Target: a bacterial HNH nuclease domain-containing protein

Target sequence: MNRSIRAAVRSRADYRCEYCRLHESDLPLFPFHIEHIVAKKHHGGDDPINLAWSCHECNLGKSSNLSGRDAETGRVVVLFNPRRQRWGRHFAWDGATLIGLTPCGRATIDVLNINSPHRVELRELLILGGVFPPE

Starting minibinder sequence: MSKKKRRLKRRILAYSHQLYLPIIRELLKSGYIKTYVDLVDEYISDLDDDEDVDYDDYSDEDIKKIAEKLIEKAIKIRKKNQ

Computed backbone of the complex, before any changes:
Amino acid sequence: MNRSIRAAVRSRADYRCEYCRLHESDLPLFPFHIEHIVAKKHHGGDDPINLAWSCHECNLGKSSNLSGRDAETGRVVVLFNPRRQRWGRHFAWDGATLIGLTPCGRATIDVLNINSPHRVELRELLILGGVFPPE
Amino acid sequence: MSKKKRRLKRRILAYSHQLYLPIIRELLKSGYIKTYVDLVDEYISDLDDDEDVDYDDYSDEDIKKIAEKLIEKAIKIRKKNQ
Repeated sequence: MNRSIRAAVRSRADYRCEYCRLHESDLPLFPFHIEHIVAKKHHGGDDPINLAWSCHECNLGKSSNLSGRDAETGRVVVLFNPRRQRWGRHFAWDGATLIGLTPCGRATIDVLNINSPHRVELRELLILGGVFPPE
Repeated sequence: MSKKKRRLKRRILAYSHQLYLPIIRELLKSGYIKTYVDLVDEYISDLDDDEDVDYDDYSDEDIKKIAEKLIEKAIKIRKKNQ
């Protein structure tokens, strides 16, 4: 990955995970990653329209997946695409828990493990500190 | 609170969770997590408001030492009250 493309993608995301919205400073132990929205395994390219900025755990959870199952409806749907979809249409915070507002949002939360216990605990601590949700 | 102090507070809290997860969980379970957060707020409030001090220049090791000290204080307070 070209160093200038990486910096541009990072800056475009305002240094935040484009899935869970946590800032790099909220997740200091692990690097953030270039996420191929359509994975290289599926012949996705390095064009910035196919790239997102992702925290370590969202990157691991998404892996090469293009879709997930929405537990509420049972339907297989395409995962949230930060280049084409508005975050606020699909997600909202309920305290420290990320809520999916659509089948896409719910499937994305599930596949990326955004509400695993330790991730929710971190957000609870940040709420108590008055530094969450992200601005 | 200044933007720099807010970022430093966020770093201290995030590091404490990532490095000291079992202890943070005990403080949550026992109801003493607010005590820890109050200690972090006290630490932040005692810092100088000097414009020449850039709290973003604190190293990861500096943040670790701060978090460790404040967690130990919270644990001691919990033990005294049990």

All structures and binding effects were predicted by computation, and none was tested experimentally.

## Mutant 1

Y15Q+Q18N was predicted to bind more weakly than the starting design, which served as the first template. In binder helix 1, Tyr15 had covered target Pro28 and Leu29, while Gln18 had hydrogen-bonded to the Leu29 backbone. The mutant could not be placed reliably, leaving its contacts unknown.

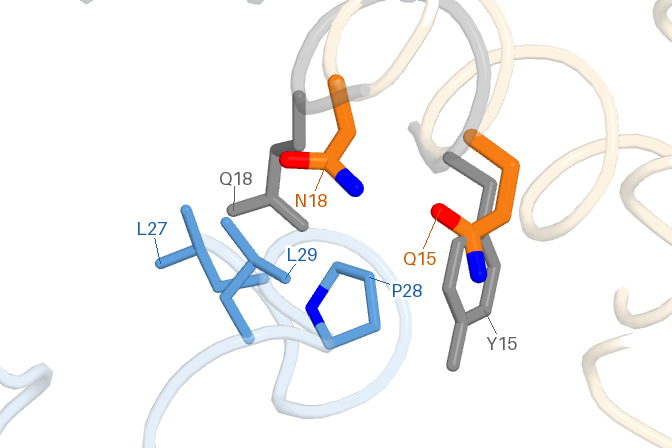
Y15Q+Q18N near target Leu27, Pro28 and Leu29, with old side chains gray, new ones orange and target residues blue. In every panel, a dashed line is a polar contact in that particular model; the text follows the consensus of the predictions, so the two can differ.

## Mutant 2

R25K+I33V was predicted to be harmful. The template's Arg25 (helix 2) formed a salt bridge with target Glu121, and its Ile33 (helix 3) lay against target Leu125 and Leu128. Although both substitutions were conservative, no dependable binding geometry emerged.

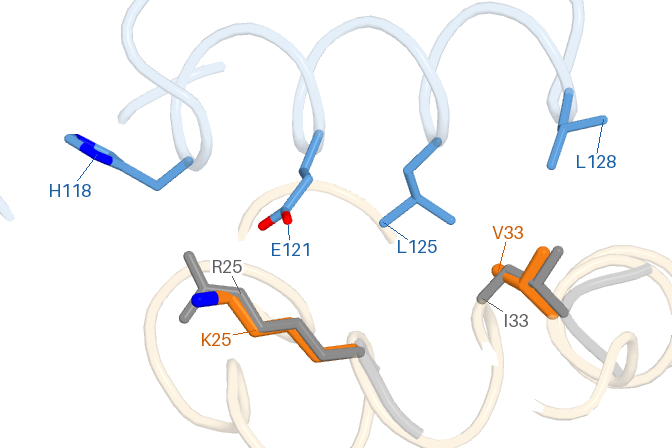
R25K+I33V beside target Glu121, Leu125 and Leu128.

## Mutant 3

R6K+K29A+S59D was predicted to be harmless but was not kept. Lys6 largely gave up arginine's contacts with target Val131 and the Gly130 backbone, suggesting that these were dispensable. Binder positions 29 and 59 had no lasting target contact before or after.

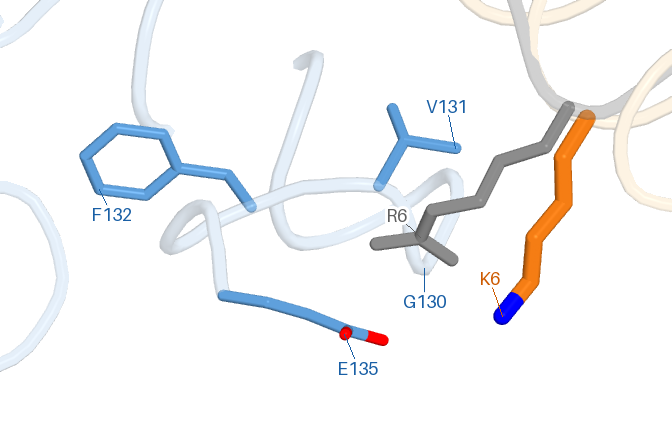
R6K beside target Gly130 and Val131.

## Mutant 4

H17W+R25M was expected to be a weaker binder. The template's His17 hydrogen-bonded to the target backbone at His118 and Leu122. Tryptophan may have been too bulky there, and methionine could not replace the salt bridge to target Glu121, but the modeled complex was too uncertain to interpret.

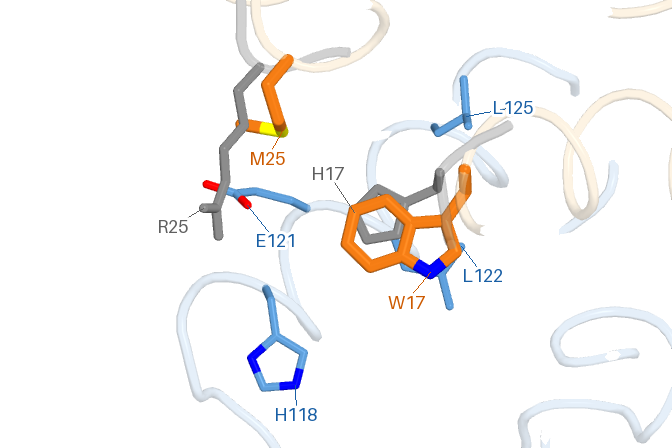
H17W+R25M near target His118, Glu121 and Leu122.

## Mutant 5

R10Y was predicted to bind far more weakly. From binder helix 1, Arg10 had formed a salt bridge with target Asp26 and a hydrogen bond with Ser25. Losing the positive charge was a plausible cause, although the mutant had no reliable placement.

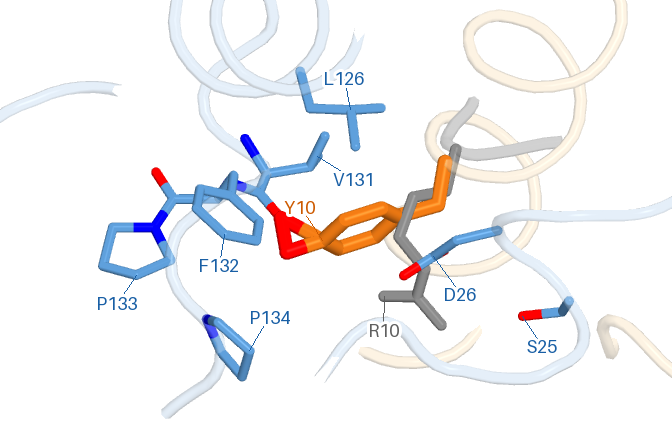
R10Y near target Ser25, Asp26 and Val131.

## Mutant 6

Y15L+L28A+D60N was expected to be a much stronger binder and became the template. Leu15 preserved the packing against target Pro28 and Leu29, Ala28 lost contact with target Glu121, and Asn60 in helix 4 gained a hydrogen bond to the target's Pro28 backbone. Binder Arg6 and Arg10 also reached target Pro133 and Pro134, respectively. Unlike aspartate, asparagine can donate a hydrogen bond to a carbonyl, which may have helped, but no substitution was tested alone.

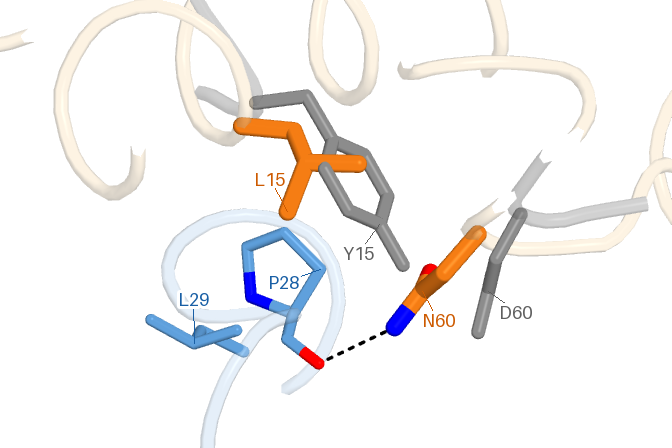
Y15L+D60N beside target Pro28 and Leu29.

## Mutant 7

R11T+S16F+N60I was predicted to be very harmful. Thr11 touched target Pro28, but Phe16 found no steady partner, and Ile60 lost the hydrogen bond to the Pro28 backbone. Contacts with target Pro133 and Pro134 also disappeared. The result was consistent with a useful role for Asn60, without isolating it.

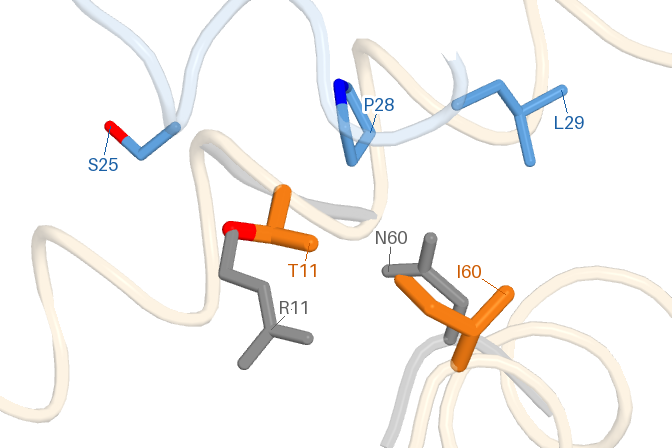
R11T+N60I near target Ser25, Pro28 and Leu29.

## Mutant 8

A14G was predicted to bind more tightly and was carried forward. Alanine had rested on target Pro28, which glycine only grazed. Binder Arg11 gained packing against target Ser25, and binder Leu13 against target Leu126, while binder Arg10 lost its Ser25 hydrogen bond and approached the like-charged target Arg16. Contacts with target Pro133 and Pro134 were lost. Removing the methyl group may have let helix 1 settle differently.

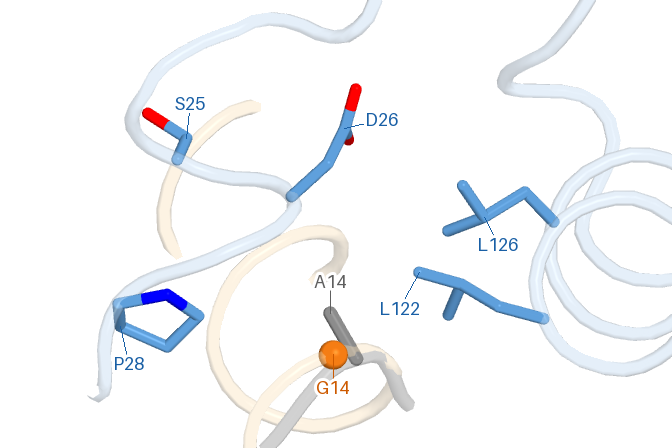
A14G near target Asp26, Pro28 and Leu122.

## Mutant 9

For K9T+Q18M+V37F, much weaker binding was predicted. Thr9 and Met18 lost hydrogen bonds to the target backbone at Gly129 and Leu29, respectively, and binder His17 lost its bond to target Leu122. Met18 and Phe37 made broader nonpolar contact, which apparently did not compensate.

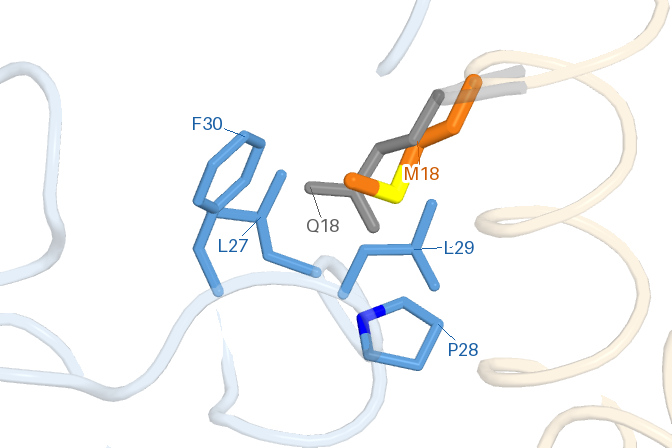
Q18M beside target Leu27, Pro28, Leu29 and Phe30.

## Mutant 10

R7K+R10K was expected to be a weaker binder. Lys7 gained contact with target Ser25. Lys10 retained the salt bridge to target Asp26 but lacked arginine's hydrogen bond to the Val131 backbone, suggesting that charge alone was insufficient.

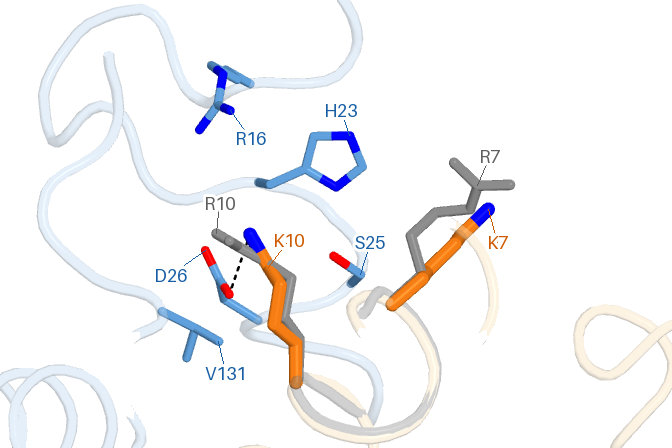
R7K+R10K near target Ser25, Asp26 and Val131.

## Mutant 11

The single substitution L13S was predicted to be harmful. Leu13 in helix 1 had spanned target Leu125 and Leu126, whereas serine reached only Leu125. A small polar side chain probably covered this hydrophobic patch poorly.

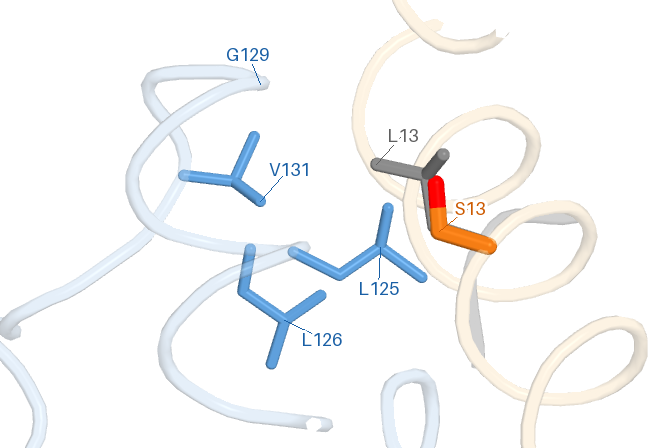
L13S beside target Leu125 and Leu126.

## Mutant 12

H17F+Q18R+K34R was predicted to bind much more weakly. Phe17 and Arg18 still touched the target, but the hydrogen bonds to its His118, Leu122 and Leu29 backbone were gone, as was that from binder Asn60 to target Pro28. A new bond from Arg34 to the target's Leu128 backbone seemingly could not offset these losses.

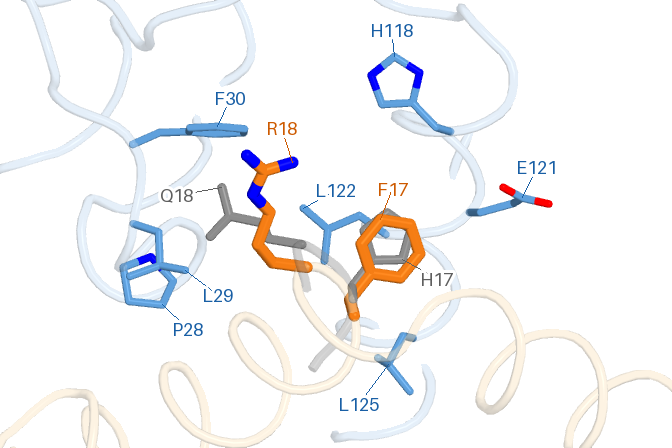
H17F+Q18R near target Leu29, Phe30, His118 and Leu122.

## Mutant 13

With Q18L+D62E+A74V, the design was expected to be a weaker binder. Leu18 lay along the target loop from Leu27 to Phe30 but lacked glutamine's hydrogen bond. Binder positions 62 and 74 in helix 4 made no steady target contact, leaving Q18L the likeliest cause.

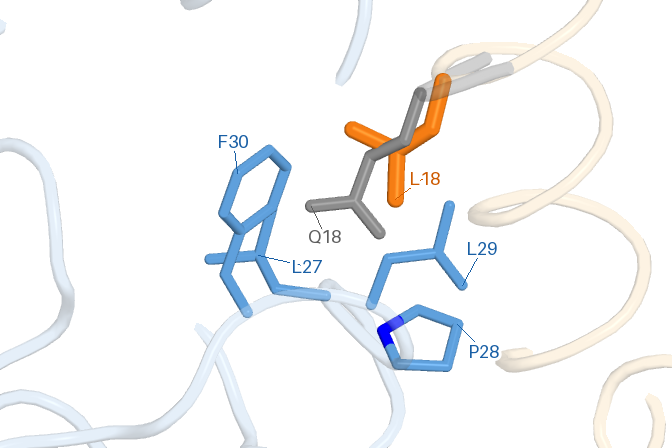
Q18L along the target loop from Leu27 to Phe30.

## Mutant 14

Q18R+V53D+N60D was predicted to be strongly harmful. Arg18 touched only target Phe30 and Asp60 only target Leu29, and neither kept its predecessor's hydrogen bond to that loop's backbone. Asp53, in a binder loop, stayed out of the interface. Neutral amides appeared to suit the target loop better than these charged groups.

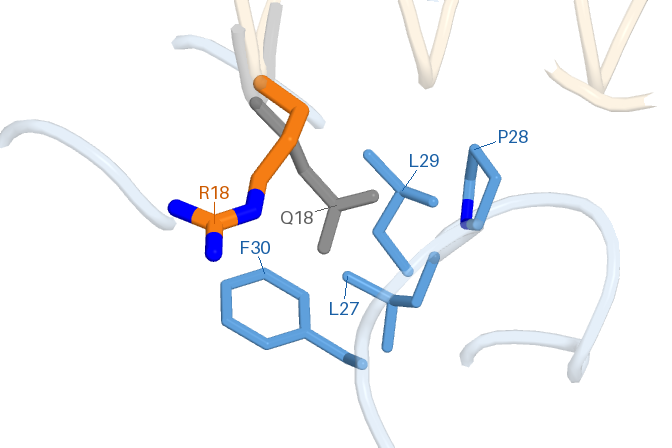
Q18R near target Leu27, Leu29 and Phe30.

## Mutant 15

I33V was predicted to be harmless, and the template stayed unchanged. The shorter valine only brushed target Leu125 and Leu128, so close packing there seemed unnecessary. This pointed to R25K as the liability in mutant 2, although the templates differed.

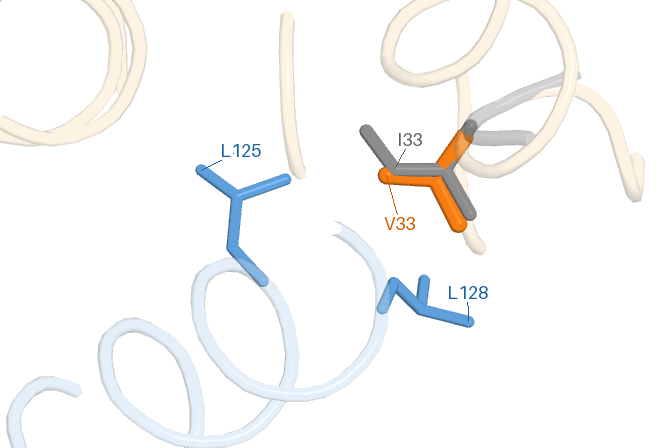
I33V beside target Leu125 and Leu128.

## Mutant 16

R6L+A28K was predicted to be helpful and became the template. Leu6 lost the hydrogen bond to the target's Gly130 backbone and scarcely met Val131. In helix 2, Lys28 formed a salt bridge with target Glu124, where alanine had lacked a partner. That charge pair was a plausible source of the gain, though the substitutions were not separated.

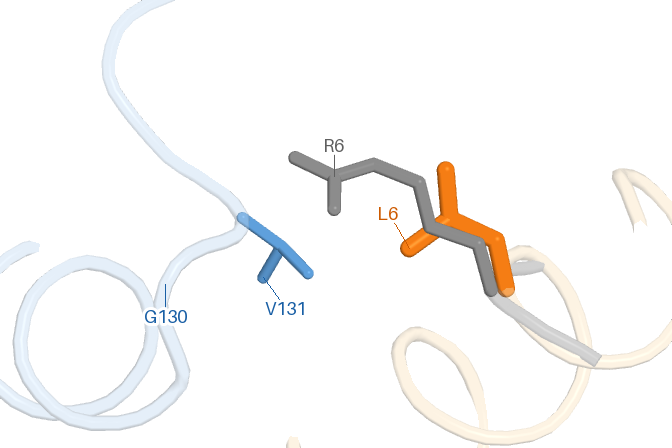
R6L beside target Gly130 and Val131.

## Mutant 17

L15A+Q18M+K28L was expected to be a far weaker binder. Ala15 no longer reached target Pro28, Met18 lost the hydrogen bond to target Leu29, and Leu28 exchanged the salt bridge with target Glu124 for packing against Glu121. Any of these changes could have contributed.

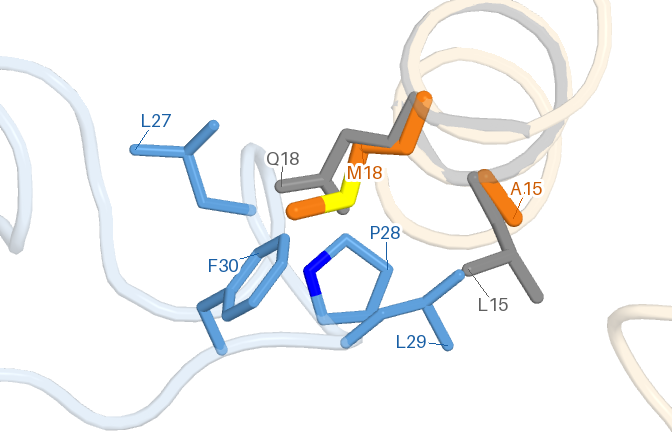
L15A+Q18M near target Pro28, Leu29 and Phe30.

## Mutant 18

R10V was predicted to bind more weakly. Valine still contacted target Ser25, Asp26 and Val131, but without the salt bridge or backbone hydrogen bond. Together with the tyrosine and lysine variants, this suggested that the site favored arginine's combination of charge, reach and hydrogen bonding.

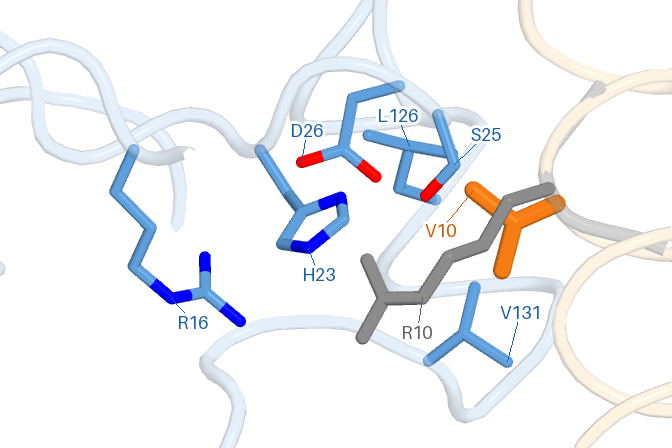
R10V near target Ser25, Asp26 and Val131.

## Final design and predicted preferences

Mutant 16 was the best design overall. It differed from the start by R6L+A14G+Y15L+L28K+D60N and was predicted to bind far more tightly, with a confidently modeled interface.

Final sequence: MSKKKLRLKRRILGLSHQLYLPIIRELKKSGYIKTYVDLVDEYISDLDDDEDVDYDDYSNEDIKKIAEKLIEKAIKIRKKNQ

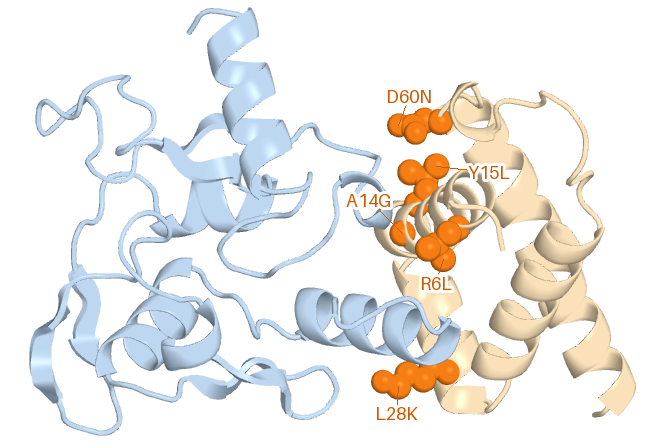
The final complex, with the target pale blue, the binder pale orange and side chains differing from the start as orange spheres.

The predictions favored a binder whose helix 1 combined hydrogen bonds to the target backbone with hydrophobic packing. Its main polar contacts ran from Arg10 to target Asp26 and Val131, from His17 to target His118 and Leu122, and from Gln18 to target Leu29, with Lys9 also bonding to target Gly129. Leucines at binder positions 13 and 15 suited the target's Leu125/Leu126 and Pro28/Leu29 patches, and glycine was preferred to alanine at 14. Elsewhere, the favored binder placed Arg25 and Lys28 opposite target Glu121 and Glu124, and the Asn60 amide against the target's Pro28 backbone.

Binder position 6 tolerated change, and position 33 accepted valine. The predictions argued against replacing Arg10 or making position 13 small and polar. They also disfavored trading the hydrogen bonds of His17, Gln18 or Asn60 for nonpolar bulk or charge, although those positions were only changed alongside others.